# Side-chain swaps in an antibody against an LprI domain protein

The target was a lysozyme inhibitor LprI N-terminal domain-containing protein from Erwiniaceae, and the binder was an antibody Fv.

Target sequence: MDPKIVKKEADTDMTQQSVKANLQQEMLDRCEKELDALKTVSPENYRSRMTAFSELMAAANQYATIRNEMDERTTSTVDALYQYRTSRICAGISWILLKALSENGEGHR

Starting design: VH: EVQLVESGGGLVQPGRSLRLSCTASGFTLNGYPISWVRQAPGKGLEWVAEILKLRRHIHTEYAESVKGRFTISRDDSKSIVYLQMNSLRTEDTALYYCTRAGNLFDFETLKGYHYMDVWGKGTTVTVSS VL: DIQMTQSPSSVSASVGDRVTITCRASQSIGSNLNWYQQKPGKAPKLLIYAANLLQSGVPSRFSGSGSGTDFTLTISSLQPEDFASYFCQQDYRTPLTFGGGTKVEME

In silico complex, binder last:
């Protein structure tokens, strides 16, 4: 009997939760860094996208203060809405940044 | 109730320094842009500086007229935003307001709006010999 | 920087009058235009955001219109408490800039 098999199942479950949490944090970290880069590269878009991210963070912080008092079906729905909005905002930031850097690269000296 | 209270104004000589404080209550600073807006006697409104902490990074911006002389900062444990004003000039004489922006992002138009929905009463800074 | 030109600089009006204030941006700002009211000795108060959206608690006699470079604040029937200074402000990008203000005073 190899005790490693039983131990791996428990470690895999904890590792999957850690990997998902780390991936979410990595996405948010990159998103915030890309937003900051827009300040220099595409200042006309920076304000709008900063406002989007700022609104999301303010709403999420307020939700966090009451989440424990809400039922599971409601929290599941609200959690999904914030995940969707986060992904959409961050994808938009990445797209604008990529487009602006591509255009700046064409103007190389 | 959401409130902003400014303090630290006073009379100072040109070339000296002063630090303003803006104490926030009724909300958490994170996710809200906080700005300083000043109004010289009998004049209009001039945006001075803004600070925002989203998650890990602090974002700051300054009006050209104060860049390099003024520093905006925050202490989250006290819910205070500071404006450190160095190398003060007579044209810095004004009533200084602390403001909080409401935020709105429209997913259909991809436009963000940043309107100052909370204002303090202001604190007066007078720079003269 | 985006310059905001506000006109007129002052207007004399009577209670019941229709008052129109204009604001022009030096470049297109879409609908990123806010209006503030300031009474003497008081902090500014938000009236309208996003060019035409009325802030909560603001009377419906106030309205905003315009997009791009030209914006208008209208007070449909001036009330005694409306004698004040009015400022437009763009939030399209930093530096955030205000119009020079319009003083509405009793005739």
């Amino acid at each position: 009997m190899d005790p490693k098999i039983v131990k791996k199942e428990a470690d895999t479950d904890m590792t999957q939760q850690s990997v998902k949490a780390n991936l979410q944090q990595e996405m948010l970290d990159r998103c915030e860094k890309e937003l900051d880069a827009l300040k220099t590269v595409s200042p006309e878009n920076y304000r709008s996208r900063m406002t989007a991210f700022s609104e999301l963070m303010a709403a999420a912080n307020q939700y966090a203060t009451i989440r424990n008092e809400m039922d599971e079906r409601t929290t599941s729905t609200v959690d999904a809405l914030y995940q969707y909005r986060t992904s959409r905002i961050c994808a938009g930031i990445s797209w604008i940044l990529l487009k602006a850097l591509s255009e700046n690269g064409e103007g190389h000296r | 109730e959401v409130q902003l209270v400014e303090s630290g104004g006073g009379l100072v000589q040109p070339g000296r320094s002063l630090r303003l404080s803006c104490t926030a209550s009724g909300f958490t600073l994170n996710g809200y842009p906080i700005s300083w807006v000043r109004q010289a006697p009998g004049k209009g409104l001039e945006w001075v500086a803004e600070i925002l902490k989203l998650r890990r990074h602090i974002h700051t911006e300054y009006a050209e007229s104060v860049k390099g002389r003024f520093t905006i900062s925050r202490d989250d444990s006290k819910s205070i935003v500071y404006l450190q004003m160095n190398s003060l000039r007579t044209e810095d004489t004004a009533l200084y307001y602390c403001t909080r922006a409401g935020n709105l992002f429209d997913f259909e138009t991809l436009k963000g709006y940043h309107y100052m929905d909370v204002w303090g009463k202001g604190t007066t800074v007078t720079v003269s010999s | 920087d985006i310059q905001m030109t506000q006109s007129p600089s002052s207007v004399s009006a009577s209670v019941g009058d229709r008052v129109t204030i204009t604001c022009r941006a030096s470049q297109s700002i879409g609908s990123n235009l806010n209006w503030y009211q300031q009474k003497p000795g008081k902090a500014p108060k938000l009236l309208i955001y996003a060019a035409n959206l009325l802030q909560s608690g603001v009377p419906s006699r106030f309205s905003g219109s315009g997009s791009g470079t030209d914006f208008t604040l209208t007070i449909s029937s001036l009330q005694p408490e409306d004698f004040a200074s009015y400022f437009c402000q763009q939030d399209y990008r930093t530096p955030l800039t205000f119009g020079g203000g319009t003083k509405v005073e009793m005739e």

Binder residues are marked HC (heavy chain) or LC (light chain), and numbering is sequential along each chain. Every structure and binding outcome below came from computation rather than measurement.

The site was largely helical. The binder's CDR-H2 loop met acidic target D29 and E32 and nonpolar L28, M50, F53 and M57. CDR-H3 lay along target S48 to E55 and reached R88, while both chains contacted target R47.

## Mutant 1: HC position 105

Swapping F to D at HC position 105 was predicted to weaken binding. The phenylalanine had rested against target A52, with a backbone hydrogen bond to E55. The mutant could not be placed reliably, but in this loop a charge may have been a poor exchange for nonpolar packing.

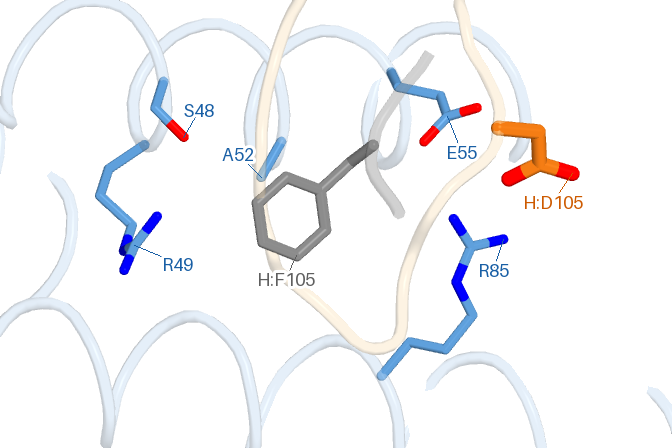
HC F to D at position 105, overlaid on the earlier pose, with the old side chain gray, the new one orange and target residues, including R49, A52 and E55, blue. Here and below, any dashes link polar atoms that lie close in one sampled model; the description keeps to bonds found in a majority of the models.

## Mutant 2: HC position 104

L to Q at HC position 104 left computed binding about level. The leucine had only grazed target T51 and E55, suggesting there was little to lose, although the mutant's pose was uncertain. Leucine stayed.

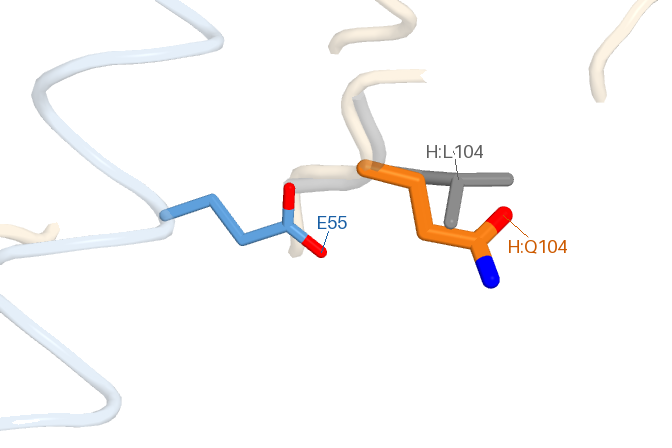
HC L to Q at position 104, beside target E55.

## Mutant 3: HC position 52

With L to R at HC position 52, computed binding went down. The leucine had lain against target M50, a nonpolar pairing that a long, charged side chain would probably disturb. No dependable pose was available to check this.

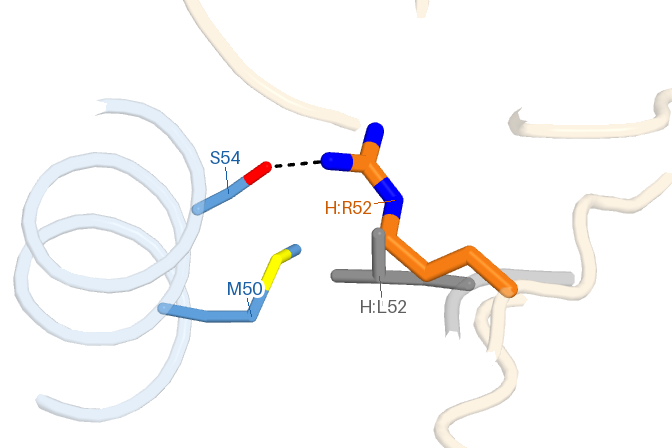
HC L to R at position 52, with target M50 and S54.

## Mutant 4: HC position 50

E to Y at HC position 50 came out behind in the prediction. The glutamate had formed a salt bridge with target R47. The new contacts were unresolved, but neutral tyrosine could not supply that charge pairing, a likely reason for the loss.

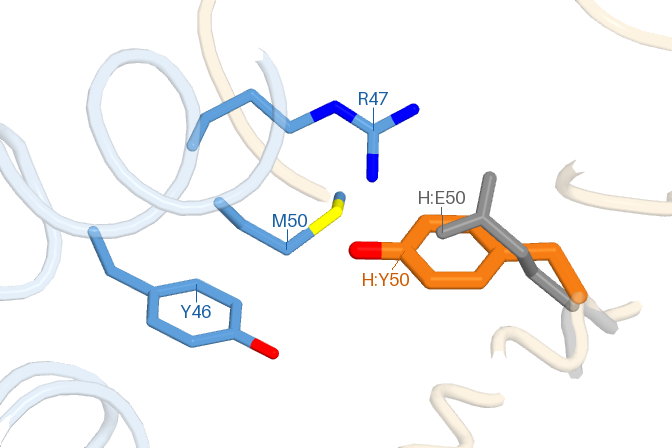
HC E to Y at position 50, overlaid on the earlier pose near target Y46, R47 and M50.

## Mutant 5: HC position 54

Changing L to Y at HC position 54 gave a poorer predicted binder. The leucine had nestled among target E32, F53 and S54. The larger ring may have crowded this spot, though its placement remained unclear.

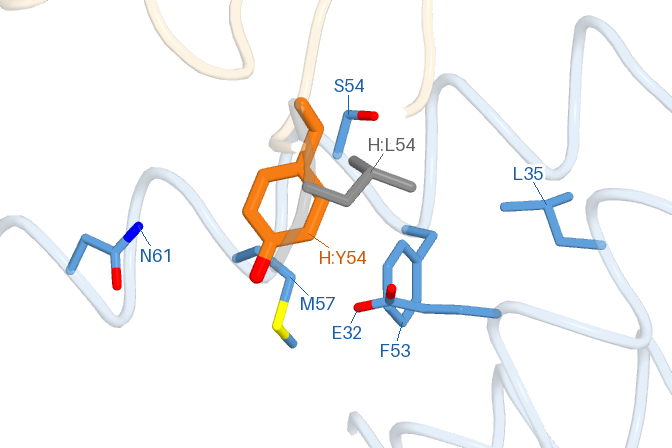
HC L to Y at position 54, among target E32, F53, S54 and M57.

## Mutant 6: HC position 107

F to P at HC position 107 made little difference to computed binding. The phenylalanine had touched target R85, R88 and I89, with a backbone hydrogen bond to R88, whereas proline held no consistent contact. Those interactions therefore seemed dispensable, but the swap was not kept.

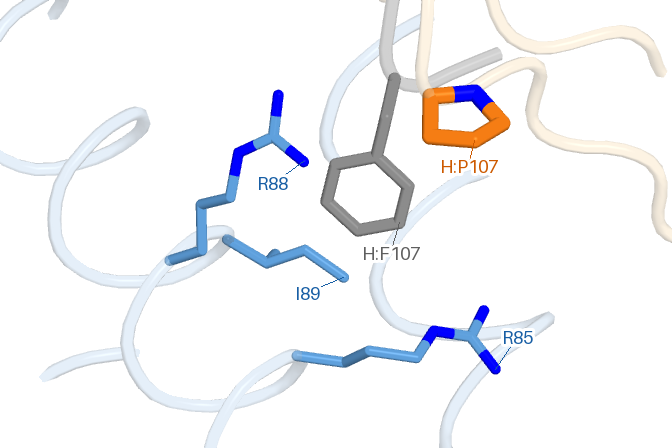
HC F to P at position 107, with target R85, R88 and I89.

## Mutant 7: HC position 105

F to M at HC position 105 finished roughly even in the prediction and was set aside. Methionine lacked the backbone hydrogen bond to target E55, but still met A52 and also packed against E55 and I89. Nearby, HC L110 gained contact with target R88 and I89 as HC F107 lost I89. A flexible nonpolar side chain could apparently stand in for the ring.

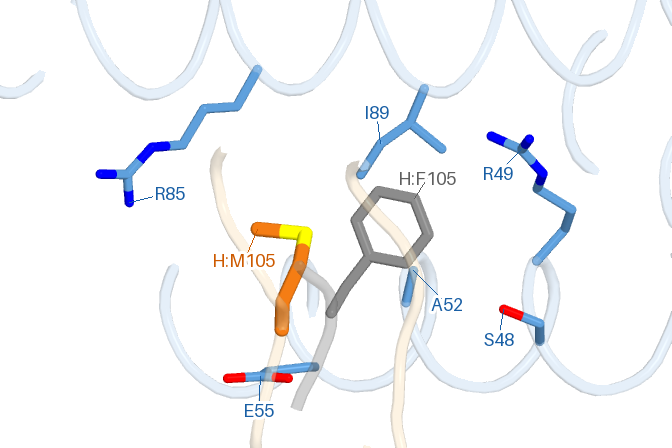
HC F to M at position 105, near target A52, E55 and I89.

## Mutant 8: LC position 96

L to Y at LC position 96 was predicted to impair binding. The leucine had leaned on target R47, the partner of HC E50. Tyrosine may have been too bulky there, though no trustworthy pose emerged. The starting sequence remained the working design.

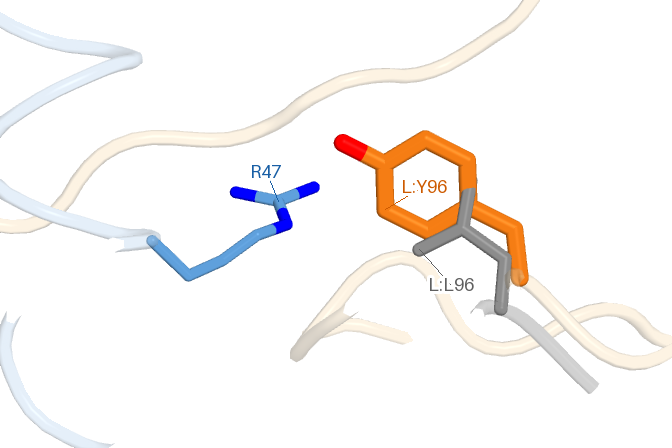
LC L to Y at position 96, beside target R47.

## Mutant 9: HC position 55

After R to Y at HC position 55, computed binding went up sharply, and this mutant became the working design. The arginine had formed salt bridges with target D29 and E32, hydrogen-bonded to Q25 and touched L28 and M57. Tyrosine gave up the salt bridges and the Q25 bond, packed against L28 and D29, and kept a backbone hydrogen bond to E32.

Elsewhere, HC N30 gained a backbone hydrogen bond to target N61. The ring plausibly suited this partly nonpolar patch better, since exposed salt bridges often repay little of the cost of shedding water.

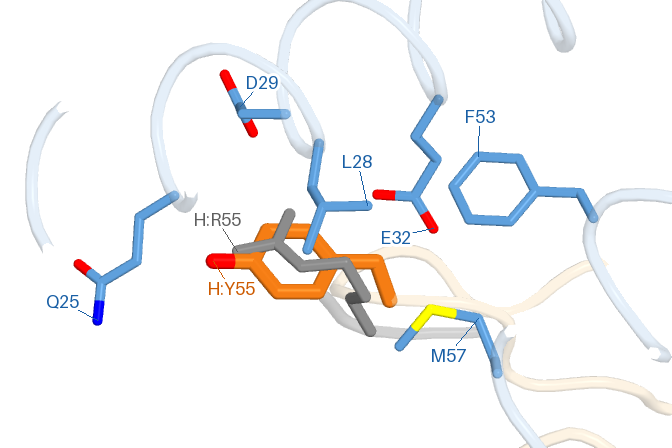
HC R to Y at position 55, with target Q25, L28, D29 and E32.

## Mutant 10: HC position 105

On the new working design, F to D at HC position 105 came out far behind in the prediction. The phenylalanine had covered target S48 and A52 and made a backbone hydrogen bond to E55. Lost packing, or repulsion from E55, may have been responsible in this setting, but the mutant again had no reliable pose.

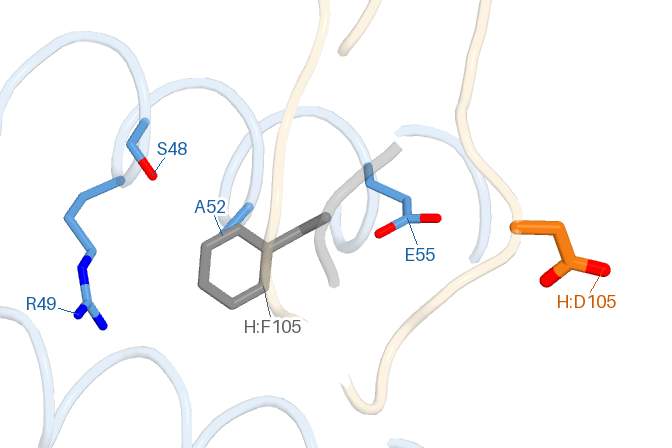
HC F to D at position 105, overlaid on the earlier pose near target S48, R49, A52 and E55.

## Mutant 11: HC position 103

N to L at HC position 103 was predicted to strengthen binding and was carried forward. The asparagine had contacted target S54 and E55, hydrogen-bonding to S54. Leucine lost that bond but extended the packing to target T51, while HC H114 gained a hydrogen bond to target R47. Covering more of the helix seemed worth more than the polar contact.

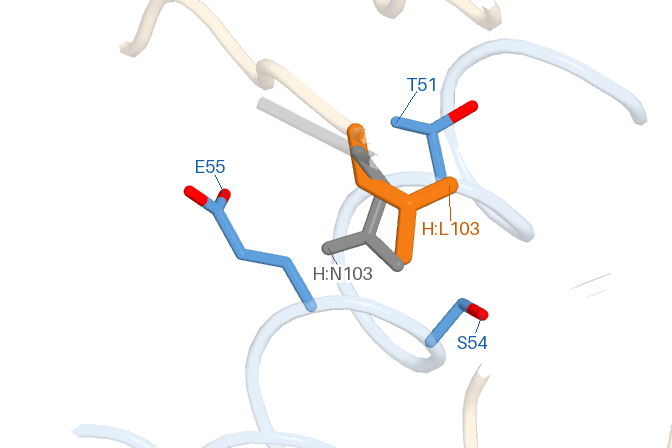
HC N to L at position 103, with target T51, S54 and E55.

## Mutant 12: HC position 112

Computed binding went down with G to Q at HC position 112. Glycine's backbone hydrogen bond to target S48 gave way to packing against S48 and T51. HC H114 lost its hold on target R47 and M50, and HC E61 switched its salt bridge from target K39 to R47. Making room for a side chain probably disturbed these neighbours, so glycine stayed.

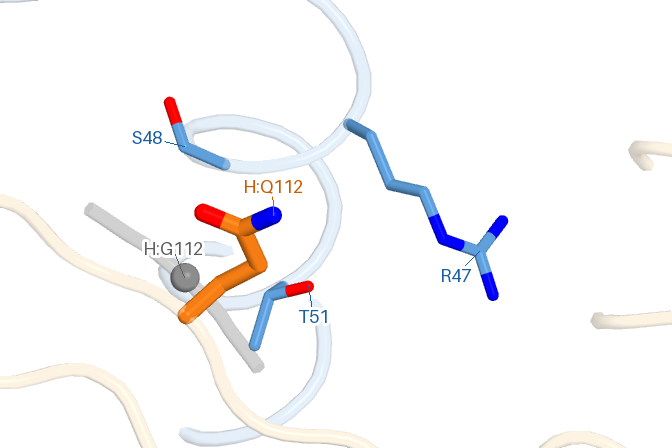
HC G to Q at position 112, near target R47, S48 and T51.

## Mutant 13: HC position 110

L to F at HC position 110 left predicted binding essentially unchanged and was not adopted. The leucine had only brushed target S48 and R49. Phenylalanine sat more fully against R49, but that contact brought no evident benefit.

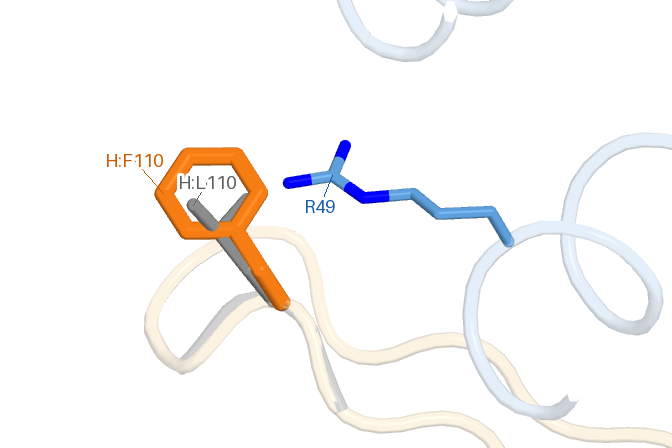
HC L to F at position 110, beside target R49.

## Mutant 14: LC position 93

R to H at LC position 93 gave a comparable predicted binder, and arginine was retained. It had skimmed target P43, E44 and R47, while histidine skimmed only R47. Neither appeared to contribute much.

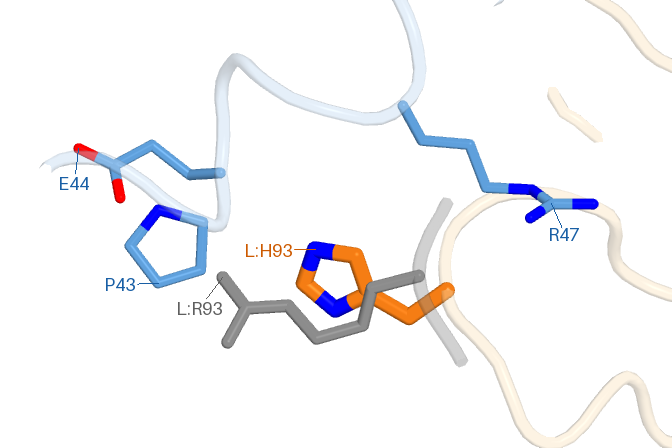
LC R to H at position 93, with target P43, E44 and R47.

## Mutant 15: HC positions 56, 105 and 114

Three HC swaps came together: R to K at position 56, F to D at position 105 and H to L at position 114. The combination was predicted to improve binding and became the working design.

HC K56 preserved the arginine's salt bridge with target D29 and backbone hydrogen bond to E32. HC D105 exchanged contacts with target S48, A52 and E55 for a salt bridge with R49. HC L114 packed against target R47 and T51, to which histidine had hydrogen-bonded, and HC P33 and L52 also gained contact with T51.

Aspartate at HC position 105 had lowered computed binding on its own, so the altered loop, now carrying L103 and L114, may have helped it reach target R49. No single swap could be credited with the gain.

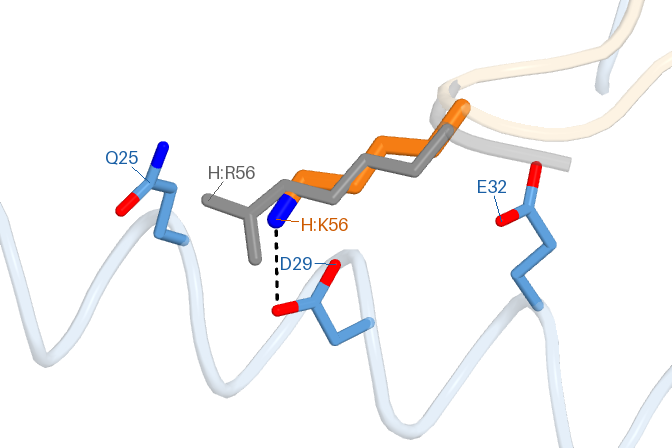
HC R to K at position 56, with target Q25, D29 and E32.

## Mutant 16: LC position 92

With Y to H at LC position 92, computed binding held about steady. Both rings lay against target E44, suggesting that either could serve, and tyrosine was kept.

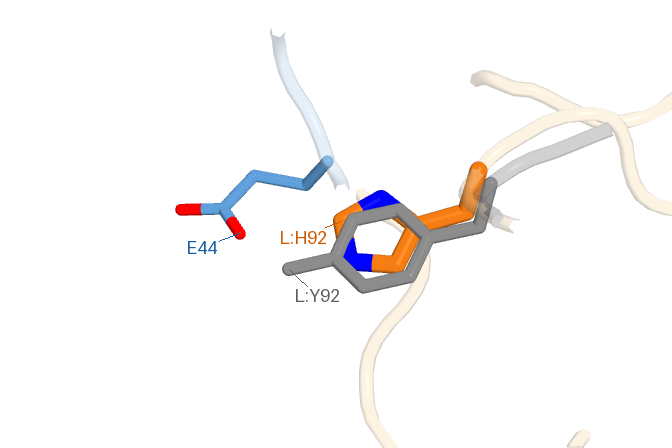
LC Y to H at position 92, beside target E44.

## The resulting design

Mutant 15 was the best overall and a far better predicted binder than the start. It carried the new HC residues Y55, K56, L103, D105 and L114.

Final design: VH: EVQLVESGGGLVQPGRSLRLSCTASGFTLNGYPISWVRQAPGKGLEWVAEILKLYKHIHTEYAESVKGRFTISRDDSKSIVYLQMNSLRTEDTALYYCTRAGLLDDFETLKGYLYMDVWGKGTTVTVSS VL: DIQMTQSPSSVSASVGDRVTITCRASQSIGSNLNWYQQKPGKAPKLLIYAANLLQSGVPSRFSGSGSGTDFTLTISSLQPEDFASYFCQQDYRTPLTFGGGTKVEME

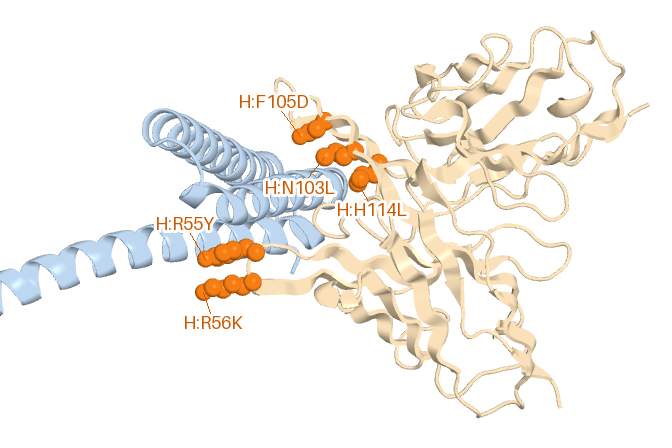
The whole final complex, with the target pale blue, the binder pale orange and side chains that differ from the start as orange spheres.

## What this target wanted from a binder

The predictions favored nonpolar cover for the target's helices, flanked by matched charges. In CDR-H2, that meant leucines at HC positions 52 and 54 around target M50, tyrosine at HC position 55 over target L28, F53 and M57, and a basic residue at HC position 56 facing target D29. Target R47 was best met by acidic HC E50 and aliphatic LC L96.

In CDR-H3, they favored leucine at HC position 103 near target T51 and glycine at HC position 112. HC D105 and L114 were supported only within their combination; otherwise, position 105 did better with phenylalanine or methionine. The swaps tried at HC positions 104, 107 and 110 and LC positions 92 and 93 mattered little.

The predictions argued against arginine at HC position 52, tyrosine at HC positions 50 and 54 or LC position 96, glutamine at HC position 112, and aspartate introduced alone at HC position 105.